Editing a minibinder against a LytTr DNA-binding domain

The target was a LytTr DNA-binding domain-containing protein from Sphingobacteriaceae.

Target sequence: MKIRKDMNALIIAQEISESRNQETMRGTENHIFIRDTNVIRRLKLDDILFAEAMGDYVKLHTQEKLYAIHTKLKTVEERLPSCSFLRIHRSYIVALNKIDTFQGGSLQIGSRFLPVSDTYKKILNVRMNIL

Starting binder sequence: MTVKEKLEYIIEKLEEKFKELAGNDEAYKFSVEAENHDTGAEIRIYISKEGVEASAVVESSDFDYLLKESLLKTKKAFNYVKRKYEERLAKQ

All structures, and all judgments of whether an edit strengthened, weakened or preserved binding, were computed rather than measured.

The first mutant, E59R, was probably a worse binder than the starting design, which served as the reference. On the binder's third strand, E59 had made a hydrogen bond to the target's H89 and a salt bridge with its R90. Arginine instead lay against target residues H89 and Y92 and hydrogen-bonded to S91. Although new contacts appeared elsewhere too, trading an attraction to R90 for a like charge seems to have cost more than they returned.

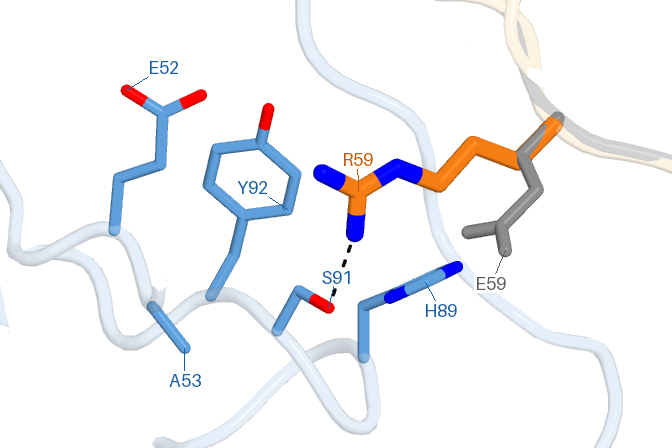
E59R near target residues H89, S91 and Y92, with the old binder laid onto the new pose, the old side chain in gray, the new one in orange and the target's residues in blue. The close-ups each come from a single predicted structure, whose polar contacts are dashed; the text goes by what most predictions agree on, which may be fewer bonds.

With Y65F in the binder, the complex was predicted to be about as stable as before. Neither ring at this position on the second helix kept a steady contact with the target, so removing the hydroxyl presumably gave up little. Y65 stayed.

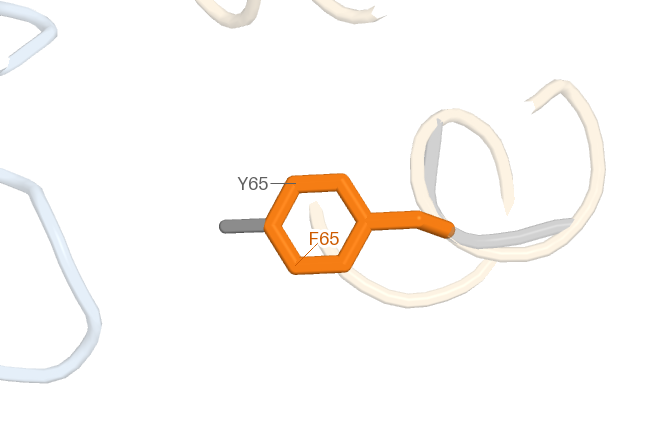
Y65F, with the old binder laid onto the new pose and no target residue close enough to draw.

With T39Q/A54L/S55E/K76Q, the binder was expected to bind far less tightly, and it could not be placed reliably on the target. In the reference, S55 had paired its backbone with the target's S111 and F113 and hydrogen-bonded to R112, while the binder's A54 rested on S111. T39, in a loop, had bonded to the target's R90, and K76, on the second helix, had leaned on its F113. Larger side chains may have disturbed the strand pairing, but no single edit could be blamed.

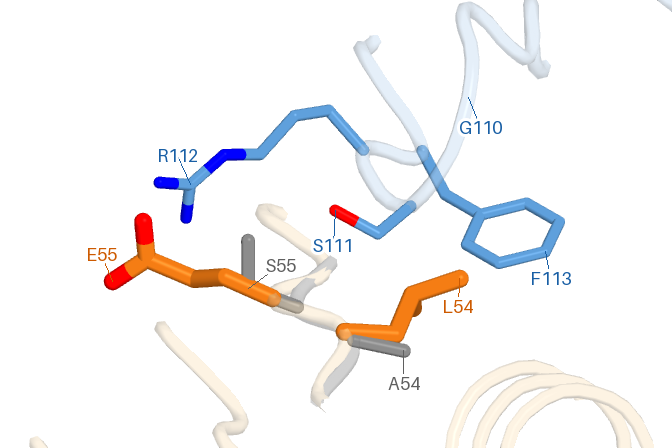
S55E and A54L beside target residues G110 to F113, with the mutant laid onto the earlier design's pose.

K73Q/K76N/Y80V/R83K, all on the second helix, was predicted to be favorable. Q73 kept the lysine's contact with the target's S106 and added a hydrogen bond to the backbone of its Q103. N76 also bonded to Q103 while staying against the target's F113. V80 still touched target residues S111 and F113 but no longer reached G110, and position 83 had no steady partner before or after.

The binder shifted, and its E69 gained hydrogen bonds to the target's backbone at G105 and S106. Neutral amides can both donate and accept hydrogen bonds, which may suit this polar patch, though the edits' contributions could not be separated. This mutant became the reference.

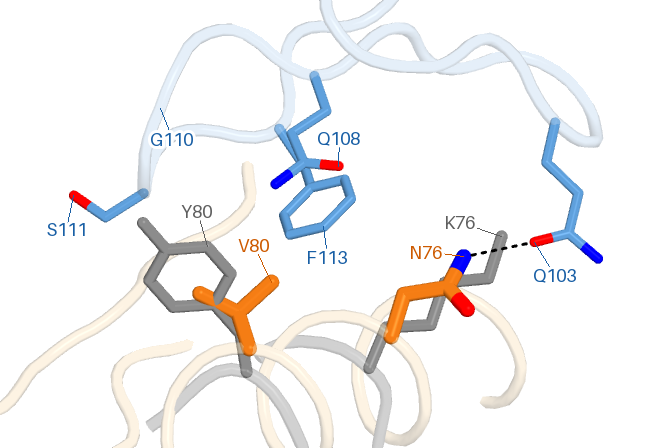
Y80V and K76N with target residues Q103, G110, S111 and F113.

With V80W, the binder likely ranked above that reference. Tryptophan kept valine's contacts with the target's S111 and F113, extended over G110 and hydrogen-bonded to its backbone. The broad indole ring offers both a packing surface and an NH donor, a plausible match for the exposed backbone of a glycine. W80 was carried forward.

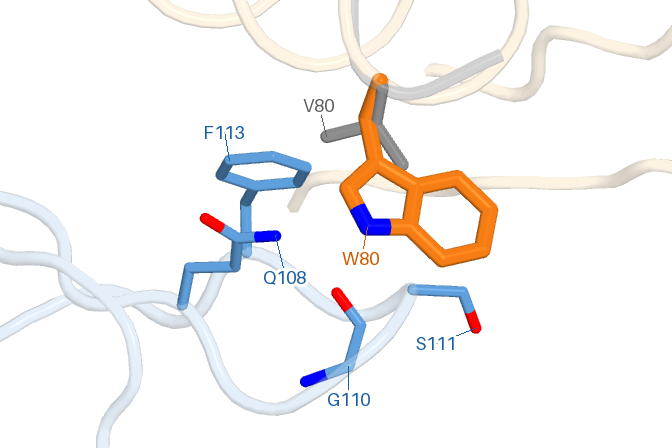
V80W with target residues G110, S111 and F113.

Y65W was probably a neutral change. The binder's Y65 had only grazed the target's G105 and K121, whereas tryptophan settled against G105. That firmer contact at the margin of the interface apparently added little, and the edit was not kept.

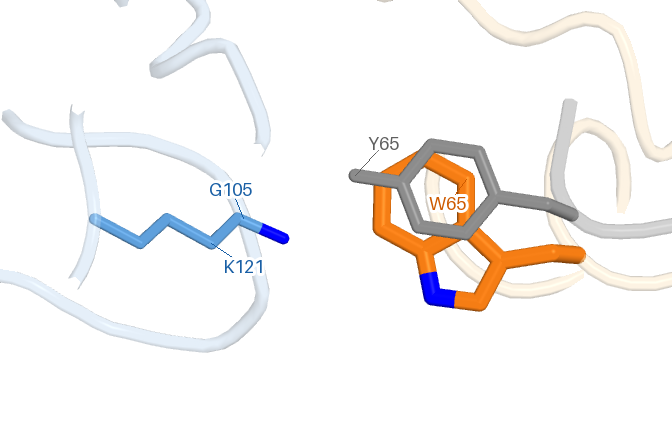
Y65W with target residues G105 and K121.

When the binder acquired W80M, the modelled complex became far less stable. Methionine still touched the target's F113, but the packing against G110 and S111 and the backbone hydrogen bond were gone, and the binder moved. A flexible hydrophobic chain with no donor seemed a poor substitute for the flat indole, so W80 remained.

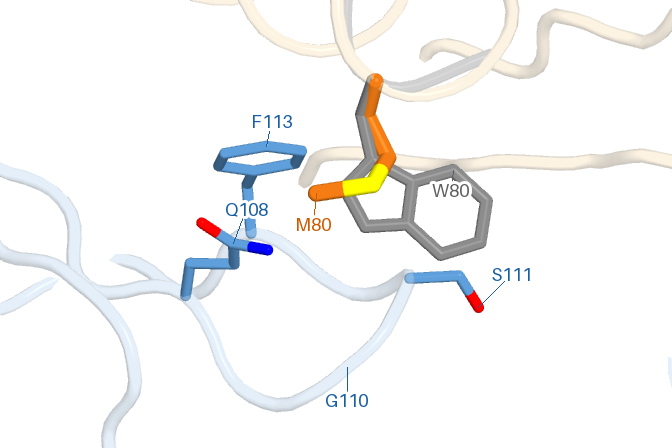
W80M with target residues G110, S111 and F113.

With Q73N, the binder was expected to bind about as tightly as the reference. Glutamine had bonded to the backbone of the target's Q103 and rested on S106, while the shorter asparagine hydrogen-bonded to S106. One polar contact appeared to stand in for another, and Q73 was retained.

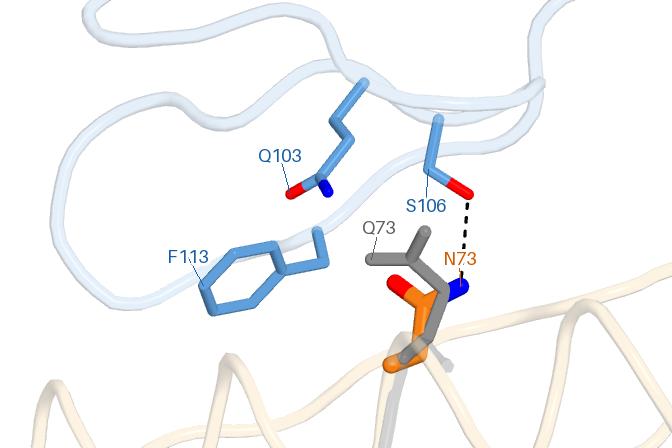
Q73N with target residues Q103, S106 and F113.

E69S was computed to be unfavorable. From the second helix, glutamate had lain against the target's G105 and hydrogen-bonded to both G105 and S106. In a shifted pose, serine bonded to the backbone of the target's G104 instead, as did the binder's Y65. Serine probably lacked the reach and the paired oxygens to reproduce the carboxylate's hold, and the edit was dropped.

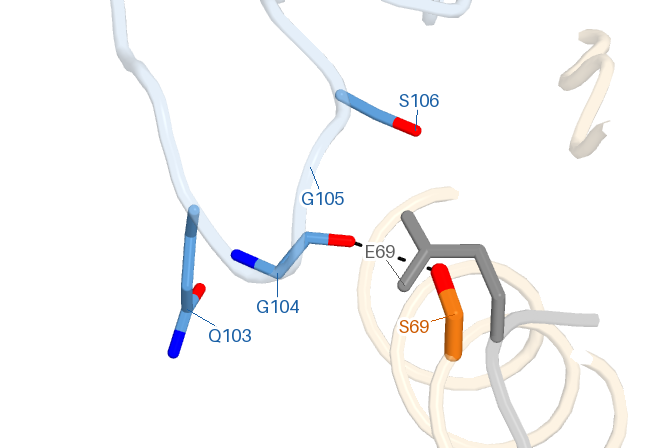
E69S with target residues G104, G105 and S106.

N76R likely placed the binder above the reference. Asparagine had bonded to the target's Q103 and touched F113. Arginine lay along both and hydrogen-bonded to the target's T101 and to its backbone at Q103 and S106. A long stem ending in several donors seemed well suited to this cluster of oxygen atoms, where the starting lysine had only packed against F113. R76 became part of the reference.

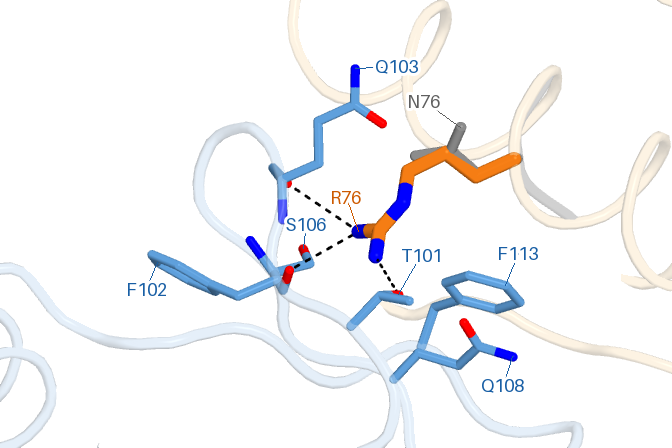
N76R with target residues T101, Q103, S106 and F113.

The mutant T39D/E53P/A54S/A77E was probably a far worse binder, and its position on the target was too uncertain to assign contacts. Beforehand, the binder's T39 and E53 had only brushed the target's R90 and S111, respectively, while A54 sat against S111 and A77 against the target's F113. Proline could have distorted the third strand, and glutamate at 77 would have brought a charge up to a hydrophobic ring. Neither explanation was tested alone, and all four edits were discarded.

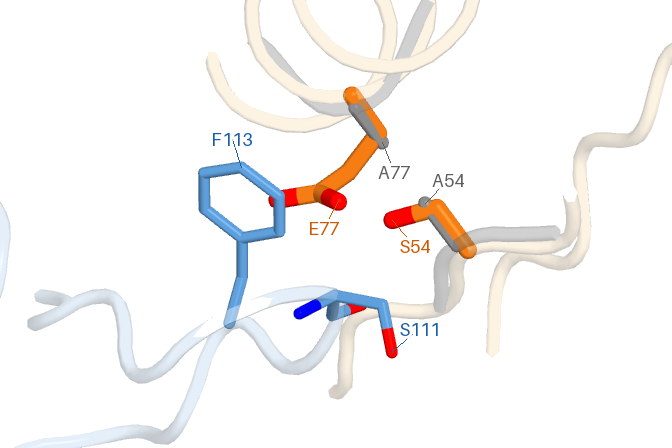
A77E and A54S near target residues S111 and F113, with the mutant laid onto the earlier design's pose.

Given V57F, the complex was predicted to be about as stable as before. This third-strand position kept its backbone pairing with the target's F113 and its contact with P115, and the ring also reached the target's Y92. The pose shifted, and the binder's E42 gained a salt bridge with the target's R90. The contacts did not explain why these additions brought no gain, and V57 stayed.

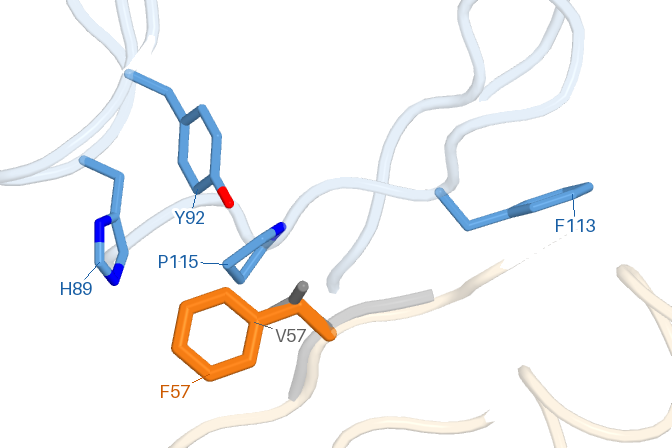
V57F with target residues Y92, F113 and P115.

With E69W, the binder was expected to bind less tightly. Tryptophan rested on the target's G104 but made none of glutamate's hydrogen bonds to G105 and S106. The binder's Q73 gained a bond to the G104 backbone, while its E59 lost the salt bridge with the target's R90. Bulk apparently could not replace the carboxylate's polar contacts, so E69 remained.

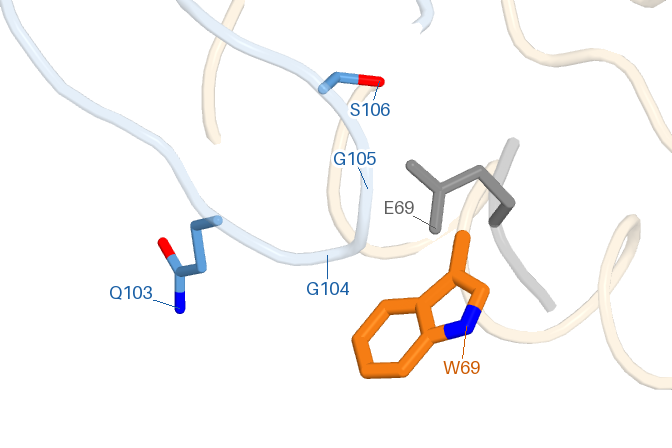
E69W with target residues G104, G105 and S106.

L72Q was predicted to be strongly unfavorable. Leucine on the second helix had pressed against the target's Q103, whereas glutamine only skimmed Q103 and G104. The binder's R76 gained a hydrogen bond to Q103, evidently too little to compensate. The size of the loss suggested that leucine supplied important nonpolar packing, perhaps sheltering nearby hydrogen bonds from water. L72 was kept.

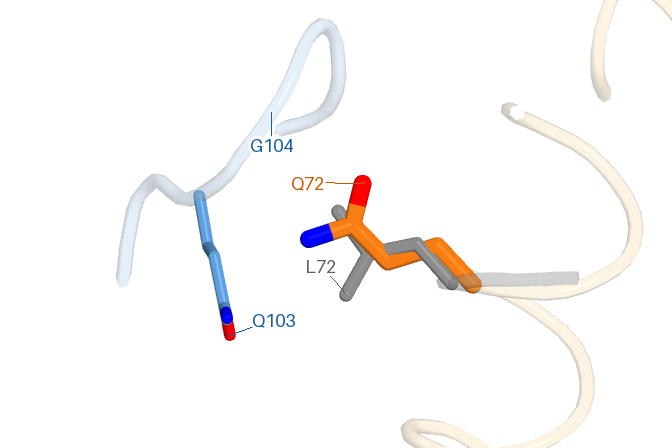
L72Q with target residues Q103 and G104.

With Q73E, the binder likely ranked far below the reference. Glutamate bonded to the target's S106 but lost the bond to the Q103 backbone, plausibly because it lacks glutamine's NH donor. As the pose shifted, the binder's E69 lost contacts with the target's G105 and S106, and its L72 came away from Q103. Since asparagine had been tolerated without that backbone bond, the negative charge, one helical turn from E69, may have been the greater problem. The edit was dropped.

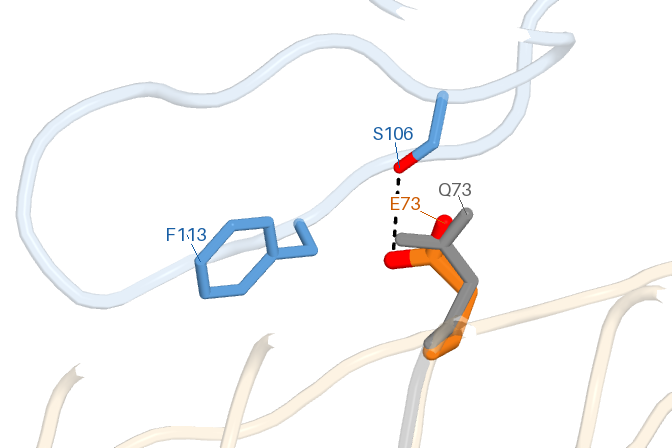
Q73E near target residues S106 and F113, with the old binder laid onto the new pose.

A54V/E69Y/L72S/A77I probably made a far worse binder. V54 added the target's F113 to its contact with S111, and I77 stayed on F113. Y69 left the target's G105 and bonded to the backbone at G104 and S106, while S72 lost leucine's contact with Q103. The binder shifted, separating its A56 from F113 and its Q73 from the Q103 backbone. Earlier single edits made positions 69 and 72 reasonable suspects, though these substitutions were not isolated. None was kept.

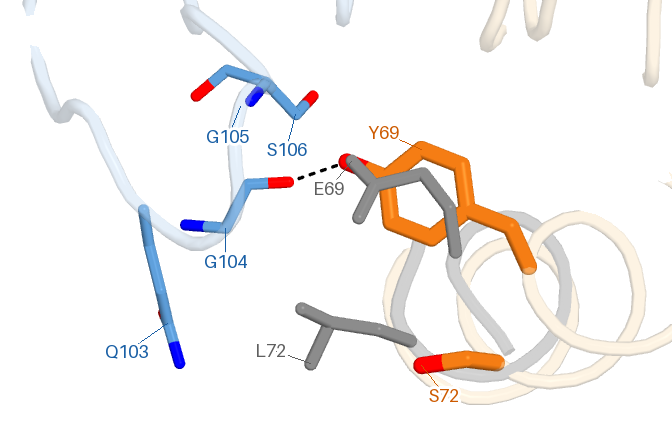
E69Y and L72S with target residues Q103 to S106.

Once the binder carried Q73M, the computed complex was less stable. Methionine lay against the target's S106 and F113 without making a hydrogen bond. In the altered pose, the binder's R76 lost its bonds to the target's backbone at Q103 and S106, and its E69 no longer rested on G105. Together with the asparagine and glutamate results, this suggested a preference for a neutral, hydrogen-bonding side chain. Q73 stayed.

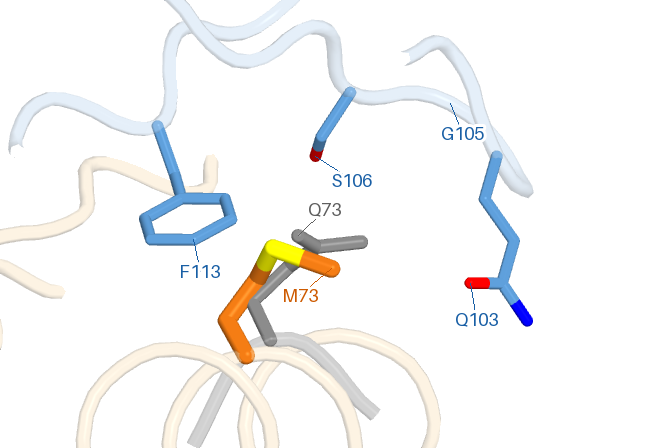
Q73M with target residues Q103, S106 and F113.

With N24Q, the binder was expected to bind about as tightly as before. This loop position made no lasting contact with the target with either amide, and the reference was unchanged.

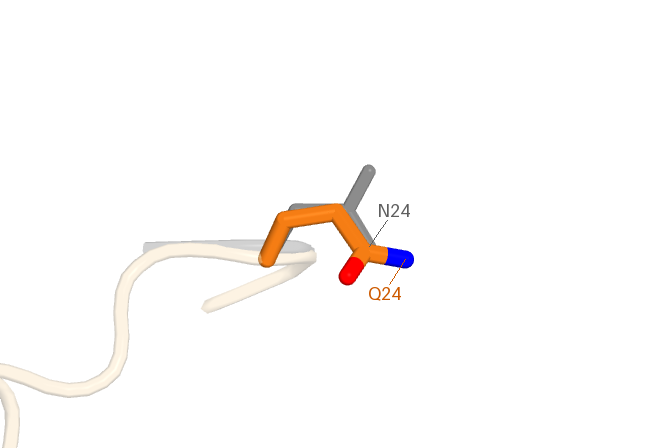
N24Q, with no target residue close enough to draw.

The best design overall carried K73Q/K76R/Y80W/R83K relative to the start and was predicted to be a far better binder.

Final binder sequence: MTVKEKLEYIIEKLEEKFKELAGNDEAYKFSVEAENHDTGAEIRIYISKEGVEASAVVESSDFDYLLKESLLQTKRAFNWVKKKYEERLAKQ

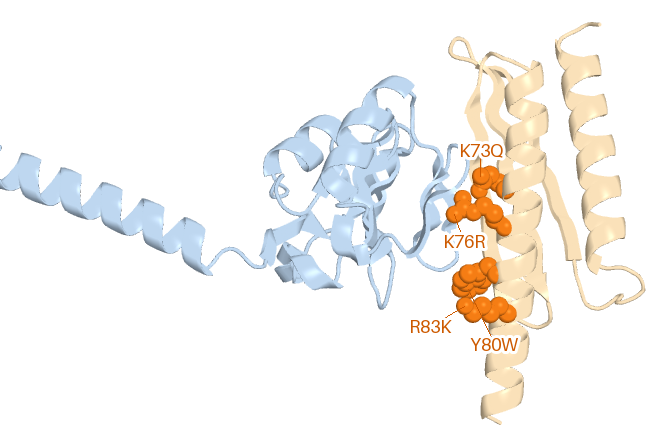
The final complex, with the target in pale blue, the binder in pale orange and the side chains that differ from the start as orange spheres.

The predictions favored a binder that paired a strand with the target's backbone at S111 and F113, here through S55 and V57, and laid a helix alongside it. Alanines at binder positions 54, 56 and 77 sat against those same target residues, while position 57 accepted either valine or phenylalanine. Complementary charges flanked the pairing, with the binder's E59 meeting the target's R90 and the binder's R44 meeting the target's E52.

On the helix, the favored side chains mostly combined packing with hydrogen bonds to the target's backbone: tryptophan at 80 for the target's G110, arginine at 76 for its Q103 and S106, a neutral amide at 73 for that same patch, and glutamate at 69 for its G105. Leucine at 72 added nonpolar packing against Q103.

The predictions argued against reversing the charge at binder position 59, replacing the carboxylate at 69, making 72 polar, putting an acid or methionine at 73, or trading the indole at 80 for methionine. Combinations that altered positions 53 to 55 also fared badly, though always alongside other edits. Changes at 24 and 65, outside the main interface, made little predicted difference.